# Tuning a minibinder against a PUA domain

The target is the PUA domain of ribosomal RNA large subunit methyltransferase I from Photobacterium profundum.

Target sequence: TTSIYLVKGREKSLRRRHPWVFSRGIDRIEGNKPSMGETVEVYDNKGEWLARGAYSPQSQIRIRVWTFDKKEVINVDFFVK

Starting binder: MLSEAELERRGERFAEFLDRLKRENPEAAERAMDAVDRMEDEVEREAEGIEDPLEYFQLSVEHMERIEREFNQ

Here is the predicted structure of the unmutated complex.
């Protein structure tokens, strides 16, 4: 499991359901090092869960959120549709 | 107002633009990312009173397109 913690203040866009996290919006990464397309858990700076999305290590849009609902479980097939 | 799918397509174009800029002109890419940082603050300020997430998303995409135009010239 990979957990992404945002820079303070950058959580505001996700709370408005904006689907992207830019590279400079990430404060730290904990857990496994994510590979291209791997699902990551996104938290605000204080550790409150915000979103789940796909990680793109070579993109400046580093994370593309695919759910704001912690209970939603979607495998890789969600992104191809 | 554009659909969510169209906004997502435009965001992907912006991502491709930033990635290409980083490969071709890393110094300009750093300035573009500085602009993205400022954009996030500006969008949040301009979004006061917006409750519809799609409207917020569209505002953000409009700012991304402005940045793209700025750094393509």
């Amino acid at each position: 499991t990979t957990s992404i913690y945002l820079v303070k203040g950058r959580e505001k866009s996700l709370r408005r359901r904006h689907p992207w996290v830019f590279s400079r919006g990430i404060d730290r990464i904990e857990g496994n090092k994510p590979s291209m397309g791997e699902t990551v858990e996104v938290y605000d700076n204080k550790g409150e869960w915000l979103a789940r999305g796909a990680y793109s290590p070579q993109s400046q849009i580093r994370i593309r959120v695919w759910t704001f609902d912690k209970k939603e479980v979607i495998n890789v097939d969600f992104f191809v549709k | 107002m554009l659909s969510e799918a169209e906004l997502e397509r435009r965001g992907e174009r912006f991502a491709e633009f930033l990635d290409r800029l980083k490969r071709e002109n890393p110094e300009a890419a750093e300035r573009a990312m500085d602009a993205v940082d400022r954009m996030e603050d500006e969008v949040e300020r301009e979004a006061e009173g917006i409750e519809d997430p799609l409207e917020y998303f569209q505002l953000s995409v409009e700012h991304m397109e402005r940045i793209e135009r700025e750094f393509n010239q």

All structures and outcomes here are computed predictions, untested by experiment.

## L18G

Binder Leu18, in helix 1, rests against target Gln60. Does L18G strengthen the binder's hold?

Result: No, predicted binding gets weaker. Gly18 makes no lasting contact, and neighbouring Asp19 loses its hydrogen bond to the target's Gln60 backbone. Glycine probably costs both packing and helix stability.

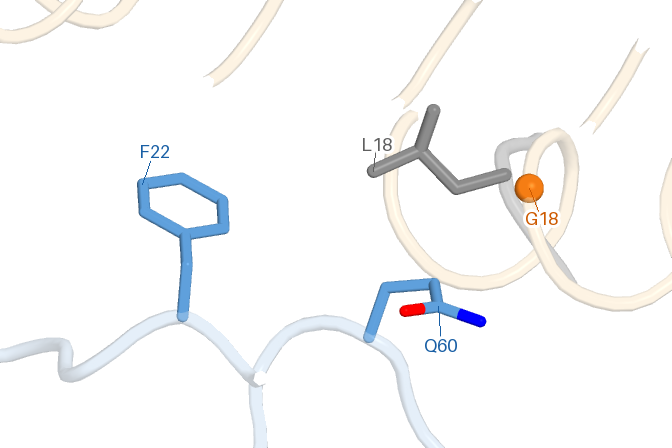
L18G near target Phe22 and Gln60, with the old side chain gray, the new orange and target residues blue. Throughout, dashed lines are the polar contacts of just the one model drawn; the text counts only contacts that most of the models share.

## D34E and A47Q

In binder helix 2, Asp34 forms a salt bridge with target Arg24, and Ala47's backbone hydrogen-bonds to target Arg16. Is the effect of D34E with A47Q on affinity positive, negative, or null?

Result: Negative, as modelled. Gln47 hydrogen-bonds to Arg16, but Glu34 abandons Arg24, and binder Glu30 and Ile50 lose backbone bonds to these arginines. Either change could be responsible.

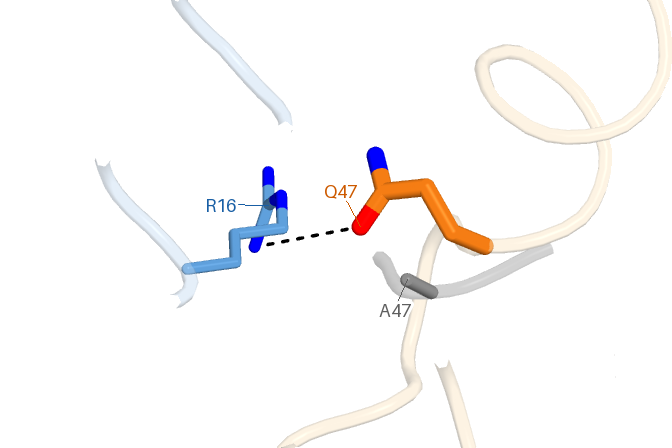
A47Q beside target Arg16.

## Y56F

Binder Tyr56, in helix 3, lies against target Ser13, Arg16 and His18. Would you keep Y56F or drop it?

Result: Either way; predicted binding hardly shifts, and the parent sequence stays. Phe56 touches the same residues, suggesting the hydroxyl is dispensable.

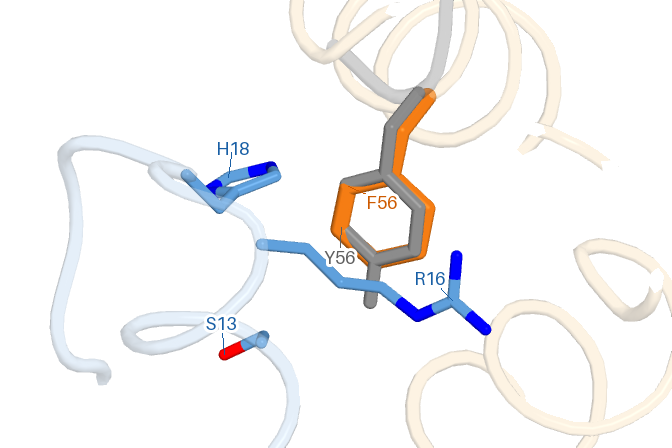
Y56F among target Ser13, Arg16 and His18.

## E40Q

Binder Glu40, in helix 2, forms a salt bridge with target Arg10. Could E40Q give a tighter hold?

Result: Yes, a tighter hold is predicted, and this design becomes the parent sequence. Gln40 lies against Arg10 and hydrogen-bonds to it, while binder Glu44 gains a bond to the target's Ser13 backbone. A neutral amide may ease repulsion along this acidic helix.

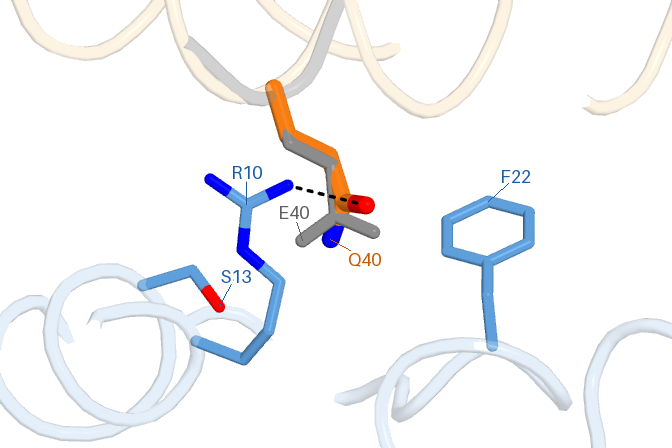
E40Q with target Arg10, Ser13 and Phe22.

## D19N and F57L

Binder Asp19, in helix 1, hydrogen-bonds to the target's Gln60 backbone; Phe57, in helix 3, covers target His18, Pro19 and Trp20. Would D19N with F57L make a stronger or weaker candidate?

Result: Stronger, by prediction, so both join the parent sequence. Asn19 keeps the bond and also touches target Ser59, while Leu57 retains Pro19 and Trp20. That patch apparently needs no aromatic partner, though neither change alone can be credited.

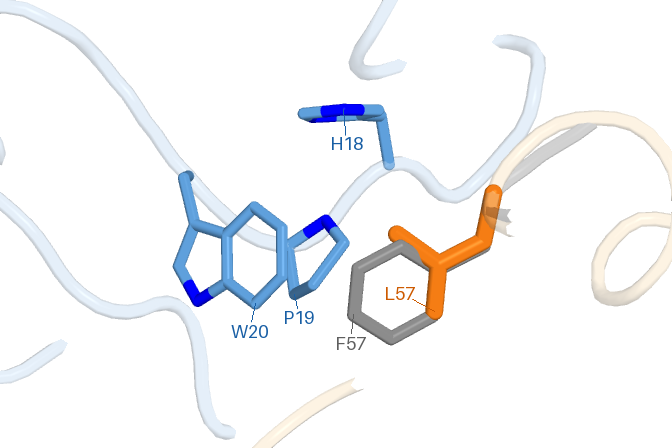
F57L beside target His18, Pro19 and Trp20.

## L18I and I50T

Binder Leu18 now touches target Phe22 and Gln60, and the backbone of loop residue Ile50 bonds to target Arg16. Does L18I with I50T strengthen the hold?

Result: No, computed binding gets much weaker. Ile18 keeps only Gln60, Thr50 scarcely reaches Arg16, and binder Phe14 leaves Phe22. Branching near the backbone may unsettle helix 1, or the loop change may be responsible.

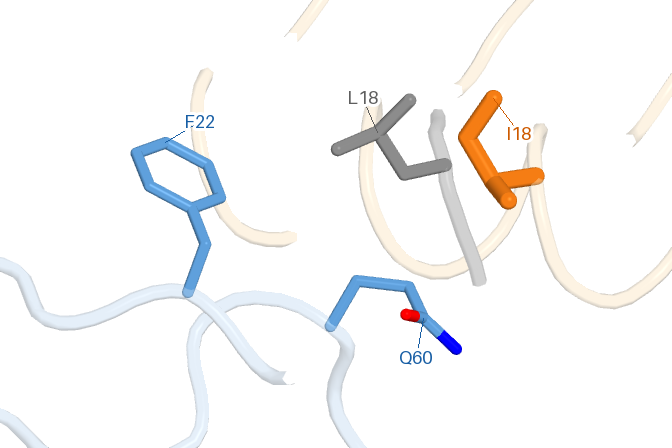
L18I near target Phe22 and Gln60.

## S60L

Binder Ser60, in helix 3, hydrogen-bonds to target His18. Is the effect of S60L positive, negative, or null?

Result: Strongly negative for predicted affinity. Leu60 trades the bond for contact with target His18 and Trp20, and binder Gln40 loses its bond to target Arg10. Leucine is probably too bulky here.

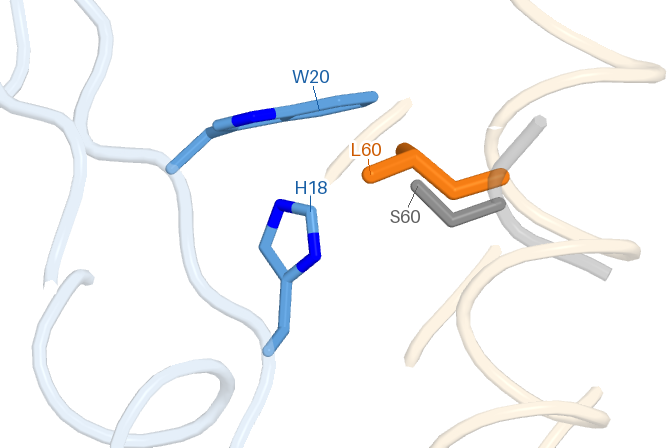
S60L beside target His18 and Trp20.

## L18F and E44G

Binder Leu18 meets target Phe22 and Gln60. Glu44, in helix 2, touches the target's Lys12, hydrogen-bonds to its Ser13 backbone and pairs with its Arg16. Would you keep L18F with E44G?

Result: Drop it; predicted binding suffers badly. Phe18 misses Phe22, and Gly44 offers only a backbone bond to Arg16. The lost salt bridge plausibly matters, but this design cannot separate the changes.

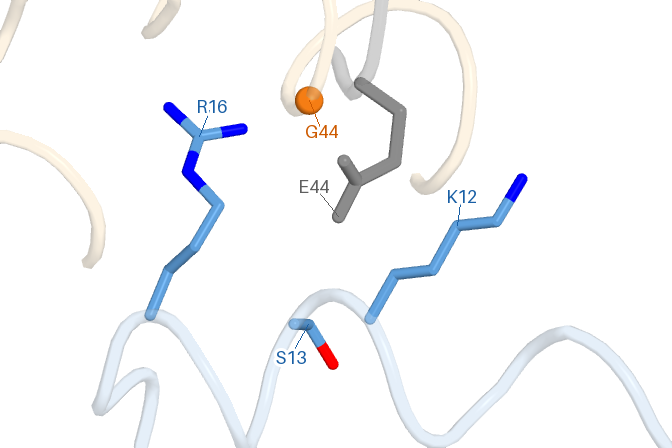
E44G with target Lys12, Ser13 and Arg16.

## V36G and D37T

In binder helix 2, Val36 touches target Phe22, while Asp37 makes a salt bridge to target Arg24 and a backbone bond to target Arg10. Could V36G with D37T tighten the hold?

Result: No, the modelled hold is far looser. Gly36 loses Phe22, and Thr37 only grazes the arginines. Losing hydrophobic cover and charge pairing together probably explains the drop.

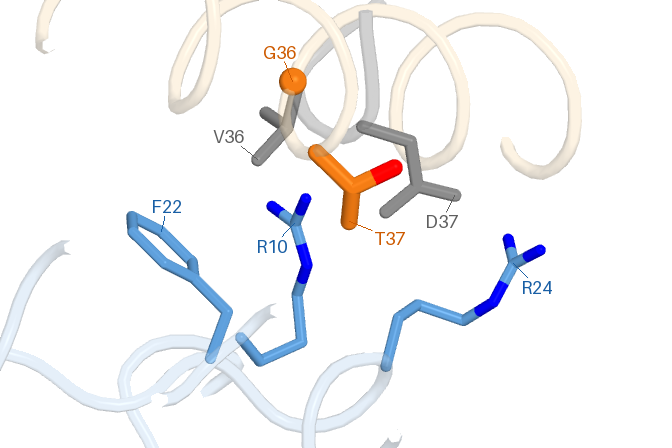
V36G and D37T near target Arg10, Phe22 and Arg24.

## E44N

Binder Glu44 engages target Lys12, Ser13 and Arg16. Would E44N alone make a stronger or weaker candidate?

Result: Much weaker, the prediction suggests. Shorter and uncharged, Asn44 hardly reaches any of them. This basic patch seems to need glutamate's charge, its length, or both.

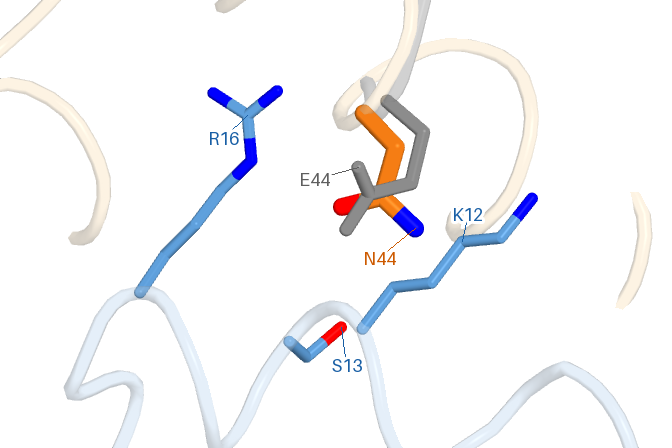
E44N with target Lys12, Ser13 and Arg16.

## F14Y and P53Q

Binder Phe14, in helix 1, contacts target Phe22; Pro53, in helix 3, contacts target Arg17. Does F14Y with P53Q strengthen binding?

Result: No, predicted binding falls sharply. Gln53 still meets Arg17, but Tyr14 leaves Phe22 and merely brushes target Ile61. Binder Glu44 also loses its salt bridge. The added hydroxyl may resist burial, or proline may help position helix 3.

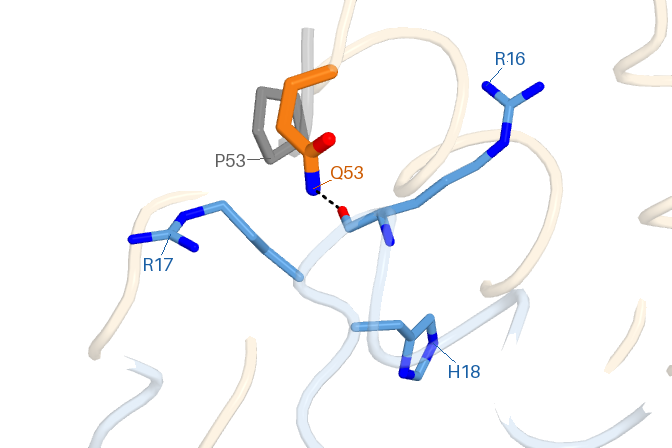
P53Q beside target Arg16, Arg17 and His18.

## M33R and E44Q

In binder helix 2, Met33 lies against target Arg24 and Gln60, and Glu44 engages target Lys12, Ser13 and Arg16. Is the effect of M33R with E44Q positive, negative, or null?

Result: Strongly negative, as computed. Arg33 hydrogen-bonds to target Ser23 but puts positive charge beside Arg24. Gln44 keeps only Lys12, suggesting that length cannot replace charge. Both changes may contribute.

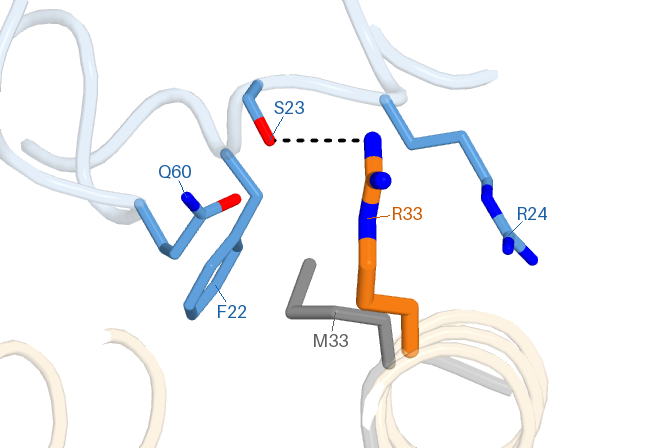
M33R among target Phe22, Ser23, Arg24 and Gln60.

## M33R and L57V

Binder Met33 touches target Arg24 and Gln60, and binder Leu57 covers target Pro19 and Trp20. Would you keep M33R with L57V?

Result: Drop it; expected binding suffers. Val57 keeps both partners and adds target His18, while Arg33 again bonds to target Ser23 and crowds Arg24. Repulsion is a likely cause, although M33R is not tested alone.

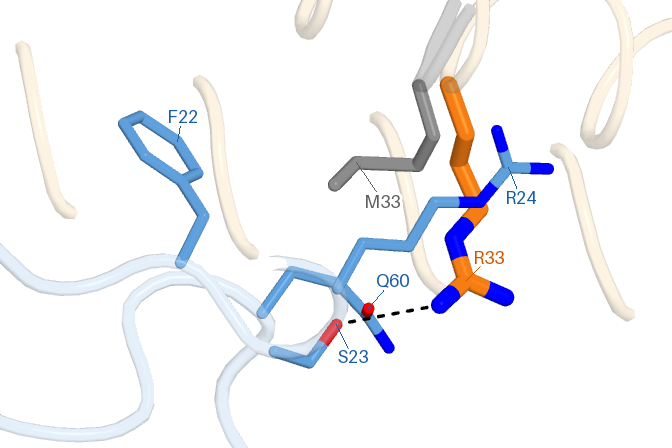
M33R near target Phe22, Ser23, Arg24 and Gln60.

## D41Y and P53I

Binder Asp41, in helix 2, forms a salt bridge with target Arg10, and binder Pro53 meets target Arg17. Could D41Y with P53I tighten the hold?

Result: No, a much looser hold is predicted. Ile53 touches target Arg17 and His18, but Tyr41 makes little contact with Arg10. The extra packing apparently cannot offset losing the charge pair, the proline, or both.

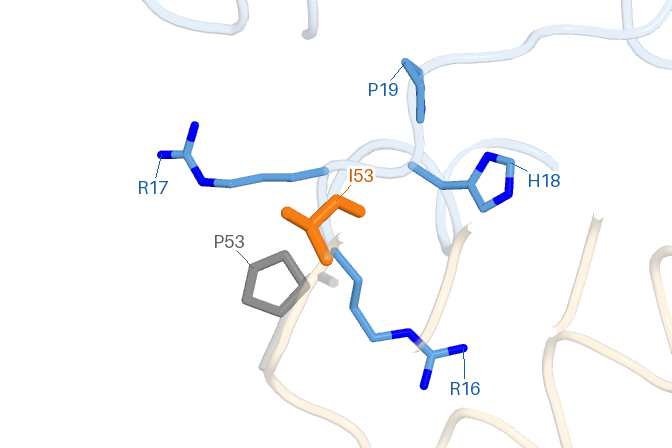
P53I with target Arg16, Arg17, His18 and Pro19.

## F14K and M33Q

Binder Phe14 rests on target Phe22, and binder Met33 on target Arg24 and Gln60. Would F14K with M33Q make a stronger or weaker candidate?

Result: Far weaker, by prediction. The binder cannot be placed reliably, so contacts offer no explanation. Making these hydrophobic residues polar might disrupt the interface or the binder's fold.

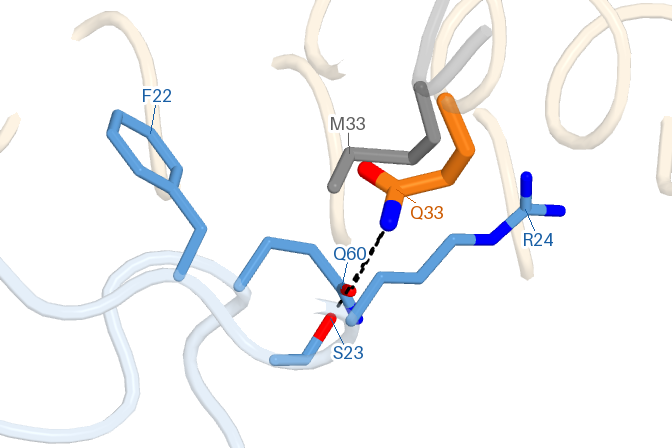
M33Q with target Phe22, Ser23, Arg24 and Gln60.

## E12W

Binder Glu12, in helix 1, lies along target Arg64 in a salt bridge. Does E12W strengthen the hold?

Result: No, modelled binding weakens. Trp12 still touches Arg64 but cannot complement its charge, which probably accounts for the loss.

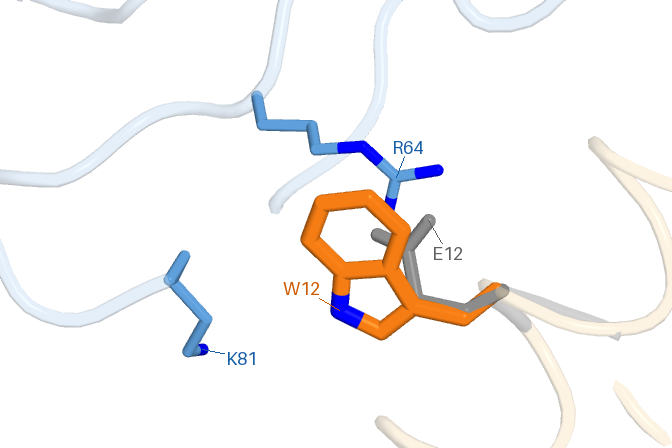
E12W near target Arg64 and Lys81.

## L2P and E8L

Binder Leu2, in a loop, has no stable target contact, and Glu8, in helix 1, only skims target Trp20. Is the effect of L2P with E8L positive, negative, or null?

Result: Positive for predicted affinity, and both changes are kept. Leu8 settles against Trp20, while Pro2 stays off the interface. Covering the indole ring is a plausible benefit, though Pro2 could help indirectly. The gain comes despite binder Ser60 losing its bond to target His18.

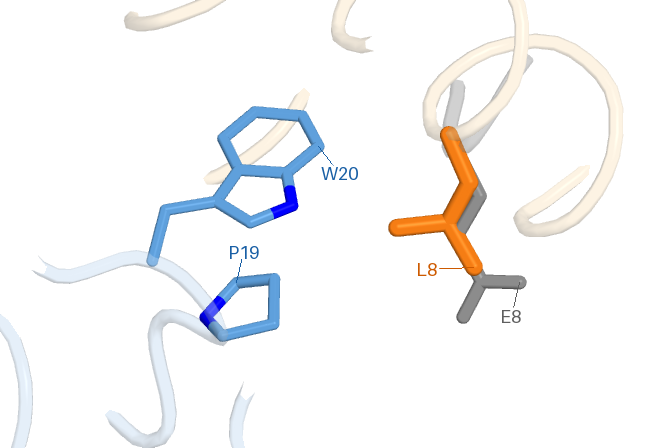
E8L beside target Pro19 and Trp20.

## L2P, E8L, D19N, E40Q and F57L together

The best design carries these changes and is predicted to bind far better than the starting binder.

Final sequence: MPSEAELLRRGERFAEFLNRLKRENPEAAERAMDAVDRMQDEVEREAEGIEDPLEYLQLSVEHMERIEREFNQ

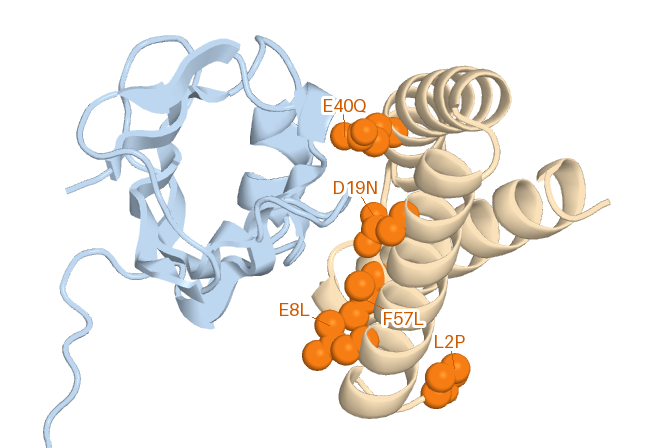
The final complex, with the target pale blue, the binder pale orange and changed side chains as orange spheres.

The predictions favor acidic binder residues facing the target's arginines: Glu12 for Arg64; Glu30, Asp34 and Asp37 for Arg24; Asp41 for Arg10; and especially Glu44 for Arg16. Binder position 40 is an exception, faring better as neutral glutamine.

They also favor hydrophobic cover for the target's aromatic rings, with binder Leu8, Leu57, Val61 and Met64 on Trp20, and binder Phe14, Met33, Val36 and Met39 on Phe22. Binder Leu18 and Asn19 suit target Gln60, position 56 accepts tyrosine or phenylalanine, and position 60 prefers small serine to leucine.

Single changes argue against removing the binder's charge at 12 or 44, placing glycine at 18, or adding bulk at 60. Paired changes suggest, less certainly, avoiding positive charge beside target Arg24, polar replacements for binder Phe14, and loss of binder Pro53.